# A nanobody against a CHAP domain protein

The surface covered by this nanobody is a helical stretch of the target, together with nearby loops and part of a strand. It presents greasy side chains, charged groups and exposed backbone. The target is a CHAP domain-containing protein from Actinomycetes, and the sequence shown may be a single domain of it.

Target sequence: MQVASPGDGTAQGAIEWFQARIGDTSYQGLCEKAVENAWGTTGVWPSAIAHWKGAVRAGKAHTDGSTPPKGAFVYWDISRYGHVGIADGKGGFYATSVNGAIGHANSLSYFDNYLGWSDPQVPAS

Starting nanobody: EVQLQASGGGLVQAGGSLRLSCAASRSISEFLAMGWYRQAPGKQRELVASISDEGETYYPDSVKGRFAISRDNAENTVYLQMNSLKPEDTAVYYCNTWLTLREQFWGQGTQVTVSS

Backbone model:
């Protein structure tokens, strides 16, 4: 049985990347870097807001209230740079700034001003 | 509230061109993004062109090089120039806009039919 590896470019790998780092404070202020590293990339987007705008431009943004699938990016408008996390597929998510560190929350309402979710692999253009 | 009026659809022979227009009820300089989508019968609606508030454009591979989106802020209108049309481009075309990071508005569709 082959299991996903953290950062291996799959939804399960992204989840495992975050799970291995629950409590890690070194990504505070670096939410976009965390979700990119979880998906096995780096340096694609300068911020969560830029990532969301890229999803909008590419037609990959979802604001219809649907439950984000496992591994999807989930976004909030809660700072100048925005905030982003990785959906767990069950209505919750992993992100930075959950009790001051990488953490898991059971509901997207944990943060204010939820924008929506995007498919993985948003083109940077 | 934003109202969008799409027009310019019609019947055209394969290889032909059409220009679609989308007139907005308020200044398009206020929008974060504007775009054109299409939906063929039995298919999901798909993006075919977008333009950001900074003028960046995006096209999927299926239309890249054949379609061009532009805007005219003075006329509050976004255009889609469609060249080298193929029967596969037959669909209802919709314009949309993002007023904010979250608020989308859609126009009524305009039918484009490309005969072989």
């Amino acid at each position: 049985m082959q299991v996903a590896s953290p950062g291996d470019g799959t939804a399960q790998g992204a989840i495992e990347w975050f799970q291995a780092r629950i409590g890690d404070t070194s990504y505070q202020g670096l939410c976009e870097k965390a979700v990119e590293n979880a998906w096995g990339t780096t340096g694609v987007w300068p911020s969560a807001i830029a990532h969301w705008k890229g999803a909008v431009r590419a037609g990959k943004a979802h604001t219809d209230g649907s439950t984000p699938p496992k591994g999807a990016f989930v976004y909030w408008d809660i700072s100048r740079y925005g905030h982003v996390g990785i959906a767990d597929g069950k209505g919750g998510f992993y992100a930075t700034s959950v009790n001051g560190a990488i953490g898991h929350a059971n509901s997207l309402s944990y943060f204010d001003n939820y924008l929506g979710w995007s498919d993985p692999q948003v083109p940077a253009s | 509230e934003v109202q969008l009026q799409a027009s310019g659809g019609g019947l055209v022979q394969a290889g032909g061109s059409l220009r679609l227009s989308c007139a907005a009820s308020r200044s398009i300089s206020e929008f974060l993004a504007m775009g054109w989508y299409r939906q063929a019968p039995g298919k999901q609606r798909e993006l075919v062109a977008s333009i950001s508030d900074e003028g960046e454009t995006y096209y999927p591979d299926s239309v890249k090089g054949r379609f061009a989106i532009s805007r005219d802020n003075a006329e509050n209108t976004v255009y889609l120039q469609m060249n080298s049309l193929k029967p596969e481009d037959t669909a209802v075309y919709y314009c949309n806009t993002w007023l904010t990071l979250r608020e989308q508005f859609w126009g009524q569709g305009t039918q484009v039919t490309v005969s072989s």

All structures and outcomes here are model predictions, with no experimental test behind them. Numbering is sequential along each chain and follows no antibody scheme. Mutations are always in the binder, and each trial is made from the running best and compared with it.

At the start, the binder's CDR2 meets target R57 and A58, and framework L47 touches target A58 and G59. CDR3 lies across target W52, V56, T63 and L115, among others.

Trial 1. W98R, in CDR3, is strongly disfavored by the calculation. The tryptophan rests against target W52, V56, A61 and T63, whereas the arginine variant cannot be placed reliably on the target. A flexible, charged chain is probably a poor substitute for a broad ring on this mostly nonpolar patch.

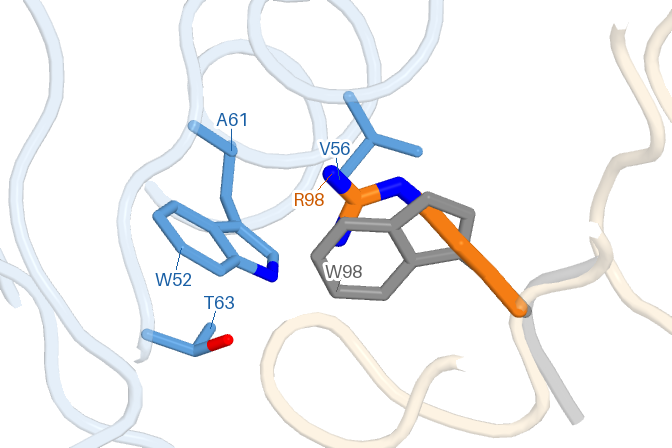
W98R laid onto the earlier pose beside target W52, V56, A61 and T63, with the old side chain gray, the new one orange and target residues blue. Each close-up shows one of several predicted models, with close polar atoms joined by dashes; a bond that most other predictions lack is treated as absent in the text.

Trial 2. With F31L and A33V in CDR1 and S52D in CDR2, predicted affinity increases. Position 31 makes no lasting contact either way. V33 settles against target V56, which alanine only grazed, and D52 forms a salt bridge with target R57, where serine had no steady partner. Binder D53 and E54 gain salt bridges to target K53. Binder L101 trades target K53 for I49, and binder Q104 loses its hydrogen bond to target T63. Better nonpolar fit and charge pairing could both contribute. All three mutations enter the running best.

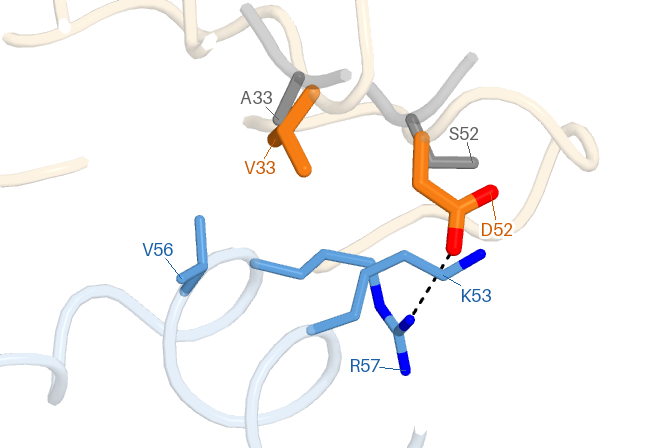
A33V and S52D with target K53, V56 and R57.

Trial 3. S50R and D53Y in CDR2, with L101A in CDR3, are predicted to weaken binding greatly. No dependable pose emerges. In the running best, S50 hydrogen-bonds to the backbone of target R57, D53 pairs with target K53, and L101 lies against target I49, W52, D77 and L115. Crowding, lost charge and lost nonpolar surface are all plausible causes.

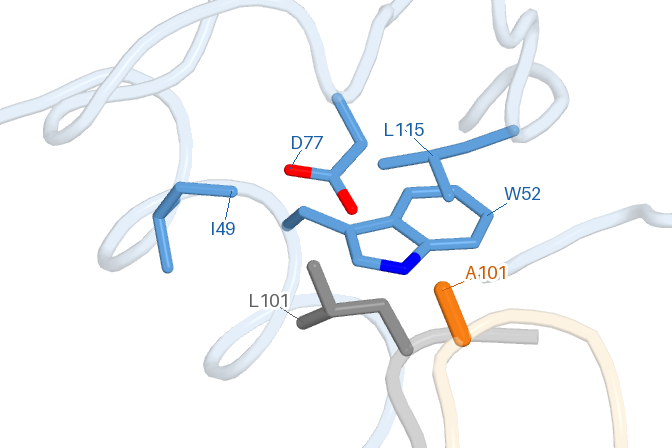
L101A laid onto the earlier pose, with target I49, W52, D77 and L115.

Trial 4. The CDR2 combination D52R, D53E and Y58V scores far below the running best. The model finds no convincing complex. D53E keeps its charge, but D52R puts a positive group where target R57 had an acidic partner, and Y58V removes a ring lying against target R57 and A58. Either could be costly, though the trial does not separate the three.

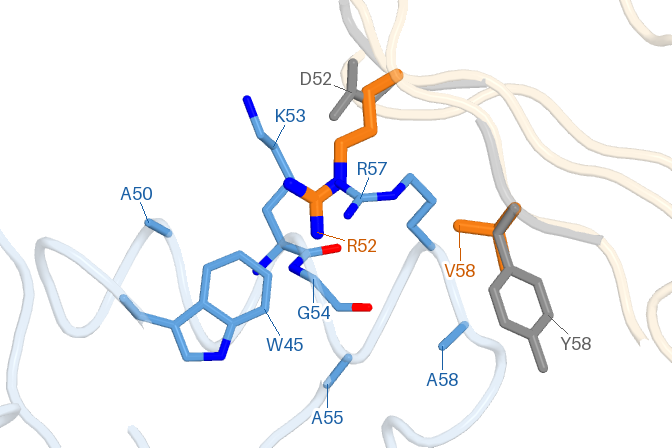
D52R and Y58V laid onto the earlier pose, near target K53, R57 and A58.

Trial 5. Predicted affinity decreases sharply with D53L, T57E and L101K. K101 keeps the backbone hydrogen bond to target W52 and gains a salt bridge to target D77, but no longer lies against the W52 ring. L53 gives up the salt bridge to target K53, and E57 loses threonine's faint contact with target R57. Binder L32 and D52 also lose close packing with target K53 and R57, respectively, while binder R102 gains a backbone hydrogen bond to target T63. The new polar contacts apparently cannot repay the losses.

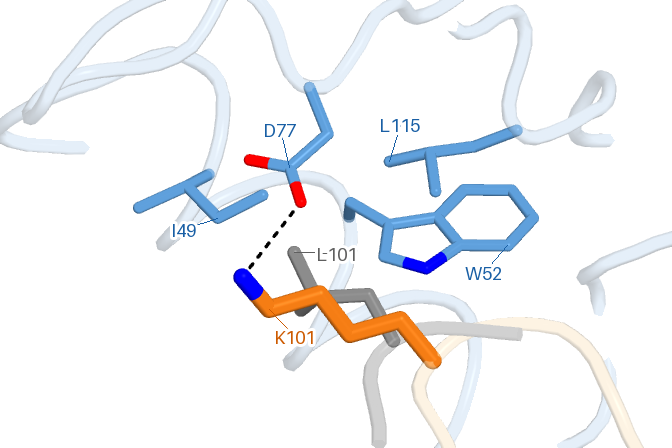
L101K with target I49, W52, D77 and L115.

Trial 6. S50P together with R102N, in CDR3, is predicted to destabilize the complex severely. The variant's placement is uncertain. Proline lacks the hydroxyl that serine can offer the backbone of target R57. Asparagine is neutral and may be too short to replace R102, which hydrogen-bonds to the backbone of target N113 and touches target L115.

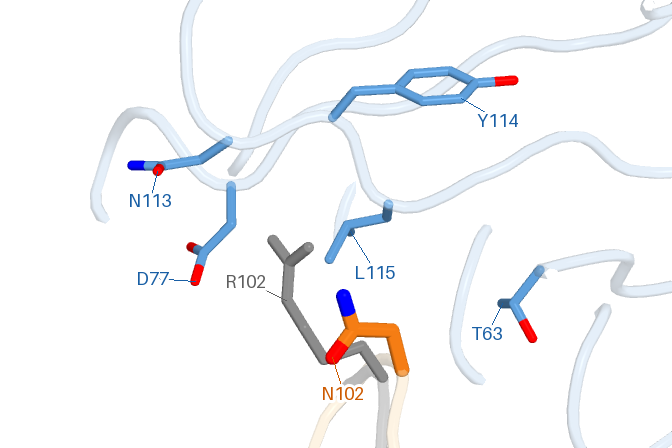
R102N with target T63, D77, N113, Y114 and L115.

Trial 7. The calculation heavily disfavors D52N, T57I and Y58Q. It yields no trustworthy pose. Binder T57 only brushes target R57, so the likelier causes are the loss of the D52 charge and the Y58 ring, both of which engage that arginine. This remains an inference from a combined change.

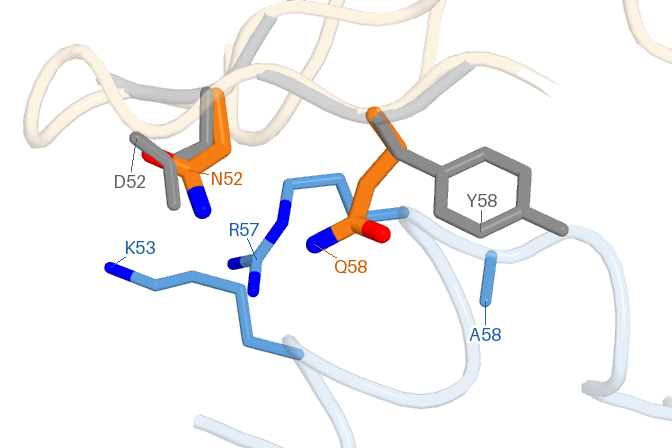
D52N and Y58Q laid onto the earlier pose, with target K53, R57 and A58.

Trial 8. Y58S with R102S scores below the running best. The binder adopts a different pose. S58 now skims target Y81 instead of covering target R57 and A58, and S102 leaves target N113 and L115 for faint contacts with target Q121 through A124. Shortening both side chains may leave too little to hold the original arrangement.

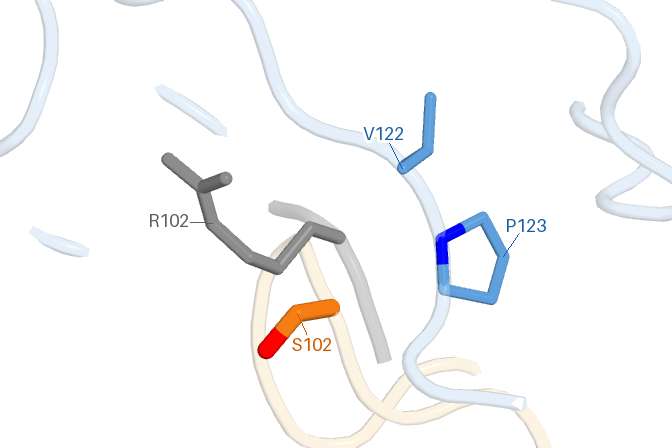
R102S near target V122 and P123, with the old binder laid onto the new pose.

Trial 9. E56I, in CDR2, is predicted to strengthen binding. Both side chains lie against target R57. The glutamate formed a salt bridge with it in the starting design, but no longer does so in the running best. With binder D52 supplying the charge, isoleucine may better suit the hydrocarbon stem of the arginine. E56I is carried forward.

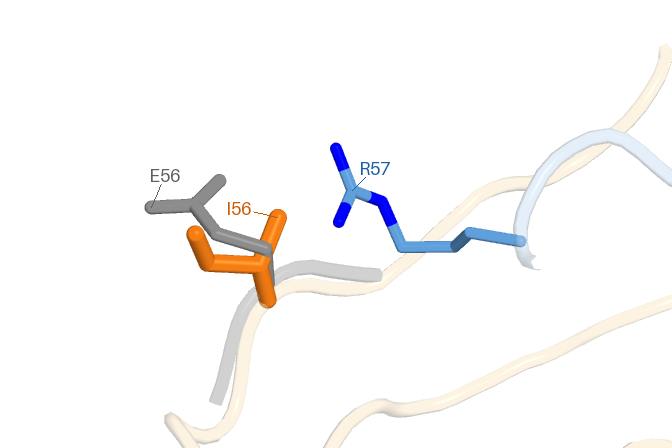
E56I beside target R57.

Trial 10. For R102Y, predicted affinity decreases greatly. In the running best, the arginine hydrogen-bonds to the backbone of target N113 and Y114 and rests against target L115. The tyrosine variant has no reliable placement. A rigid ring probably cannot present hydrogen-bond donors to backbone carbonyls as a long, flexible basic chain can.

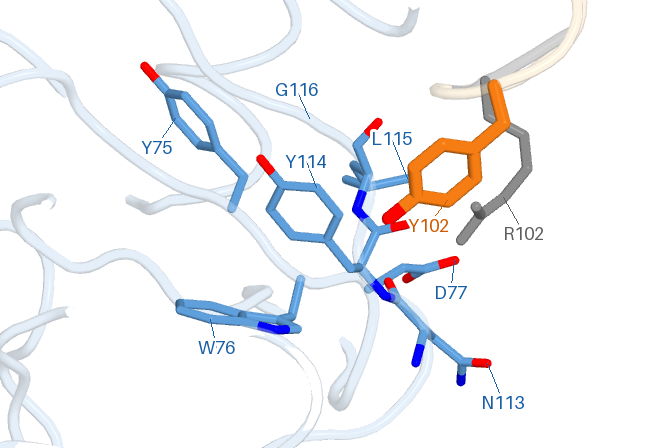
R102Y laid onto the earlier pose, near target D77, N113, Y114 and L115.

Trial 11. I56Q with W98S is predicted to weaken binding by a wide margin. The model cannot settle on a complex. Glutamine makes the contact with target R57 more polar, and serine removes the ring covering target W52, V56, A61 and T63. Loss of that ring is a reasonable suspect given trial 1, although I56Q may contribute.

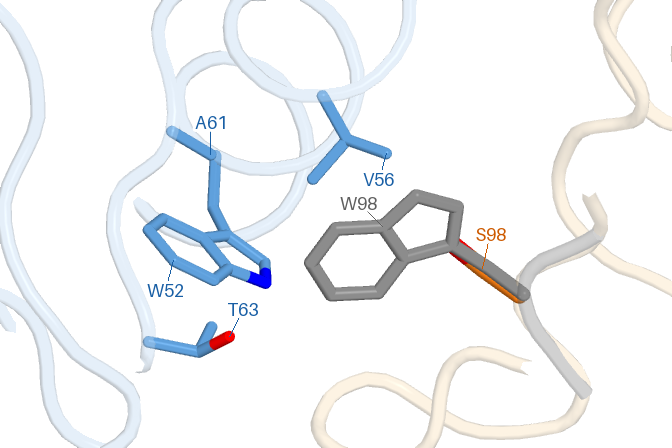
W98S with target W52, V56, A61 and T63.

Trial 12. E30S in CDR1 and T57I in CDR2 are favored by the calculation. Position 30 has no persistent target contact before or after, and I57 loses the slight touch that threonine made with target R57. The contacts do not explain the gain. Both mutations join the running best, and their success suggests that T57I was not the main problem in trial 7.

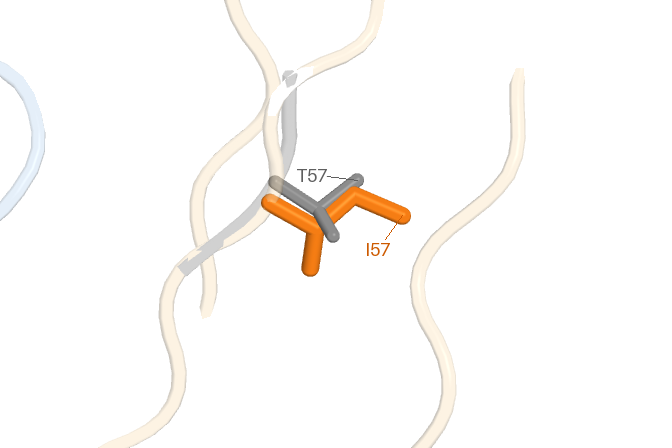
T57I, with no target residue close enough to be drawn.

Trial 13. Y58L scores below the running best. Leucine keeps the contact with target A58 but loses target R57, and binder L101 slips away from target L115. Nonpolar character alone seems insufficient here. The flat tyrosine ring probably offers the arginine a surface that smaller or nonaromatic side chains do not.

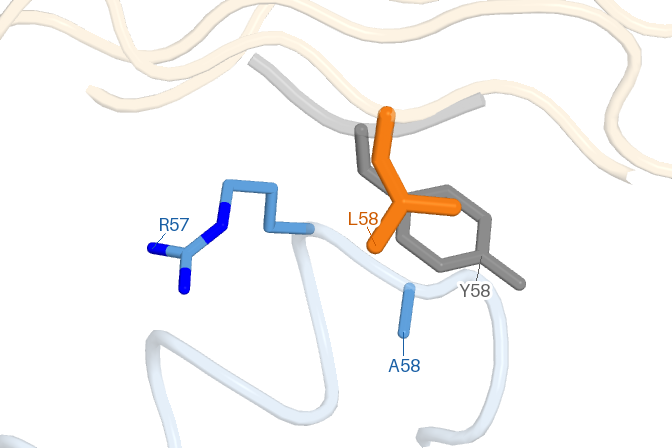
Y58L with target R57 and A58.

Trial 14. R102Y, now made in the design carrying S30 and I57, is predicted to destabilize the complex, though less severely than in trial 10. The pose shifts. Tyrosine still touches target L115 but makes neither hydrogen bond to the backbone of target N113 and Y114, which suggests that those bonds matter more than bulk.

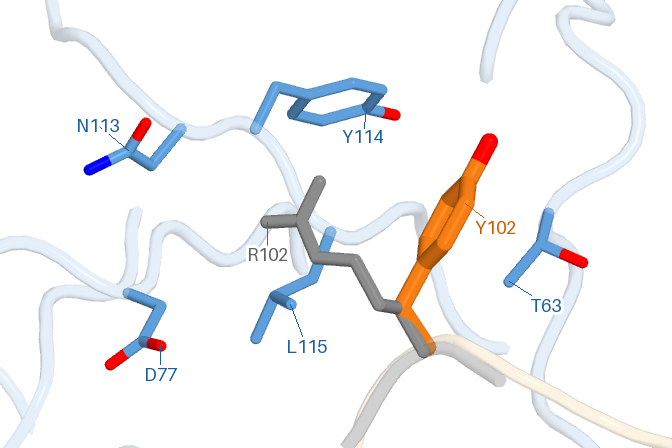
R102Y with target T63, D77, N113, Y114 and L115.

Trial 15. Together, I56D, W98F and L101I score far below the running best. D56 still touches target R57 but forms no salt bridge. I101 keeps the contacts of leucine and adds target D77. F98 retains only target V56, losing W52 and T63, and binder R102 loses its hydrogen bonds to target N113 and Y114. The smaller ring may loosen CDR3 as a whole, but no single mutation can be assigned the loss.

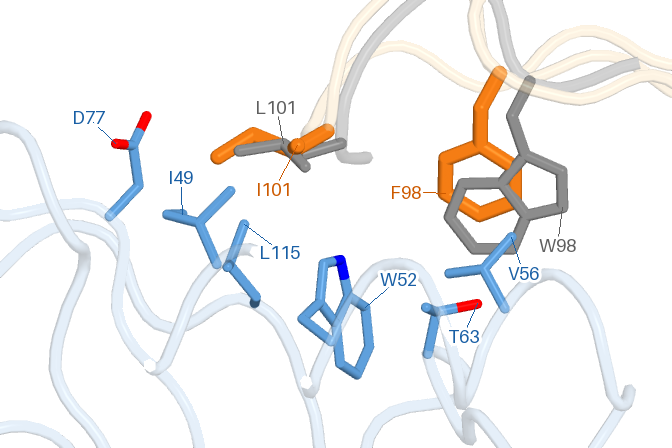
L101I and W98F with target I49, W52, V56, T63, D77 and L115.

Trial 16. D52R on its own is strongly disfavored by the calculation. The aspartate lies against target K53 and R57 and forms a salt bridge with the latter, while the arginine variant gives no credible pose. Placing a bulky positive group between two positive target residues probably causes repulsion and crowding. This mutation alone could account for trial 4.

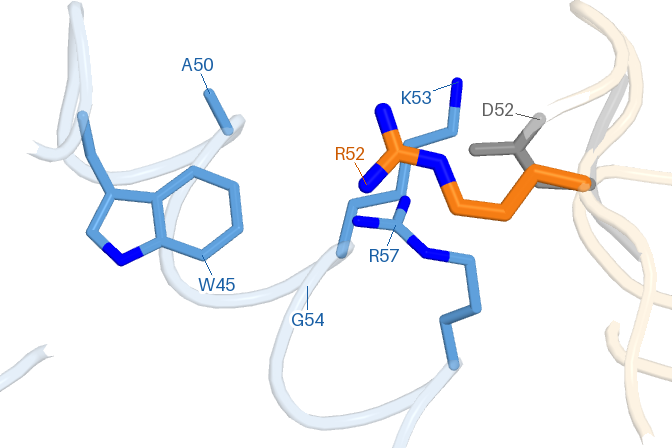
D52R laid onto the earlier pose, near target K53 and R57.

Trial 17. R102K leaves predicted affinity about unchanged. Lysine keeps the hydrogen bond to the backbone of target Y114, while giving up target N113 and L115. A long, positively charged donor appears to be enough here. The running best keeps its arginine.

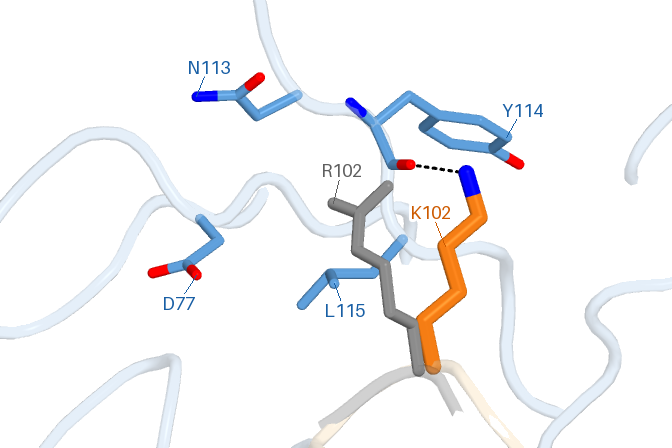
R102K with target D77, N113, Y114 and L115.

The overall best is the design from trial 12, carrying E30S, F31L, A33V, S52D, E56I and T57I. It scores far above the starting nanobody, and its interface is predicted with confidence.

Final nanobody: EVQLQASGGGLVQAGGSLRLSCAASRSISSLLVMGWYRQAPGKQRELVASIDDEGIIYYPDSVKGRFAISRDNAENTVYLQMNSLKPEDTAVYYCNTWLTLREQFWGQGTQVTVSS

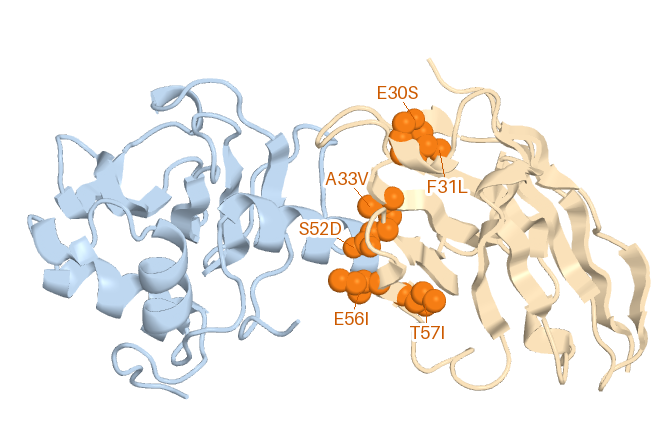
The final complex, with the target pale blue, the binder pale orange and the side chains that differ from the start shown as orange spheres.

For this target, the predictions favor a binder that meets the basic helix residues K53 and R57 with acidic side chains, supplied here by binder D52, D53 and E54. The rest of target R57 is best surrounded by an aliphatic residue at binder position 56, tyrosine at 58 and a small hydrogen-bonding serine at 50, although that serine was changed only in combinations.

On the nonpolar patch, the predictions favor tryptophan at binder position 98 over target W52, V56 and T63, with binder V33 also meeting V56. Leucine at 101 covers target I49, W52 and L115 and hydrogen-bonds through its backbone to W52, though its replacements were never tried alone. Binder position 102 takes arginine or lysine to reach the target backbone around Y114.

The calculations argue against a positive charge at binder position 52, replacing the rings at 58 or 98, and tyrosine at 102. They also caution against accepting a new salt bridge at the cost of existing packing and charge pairs.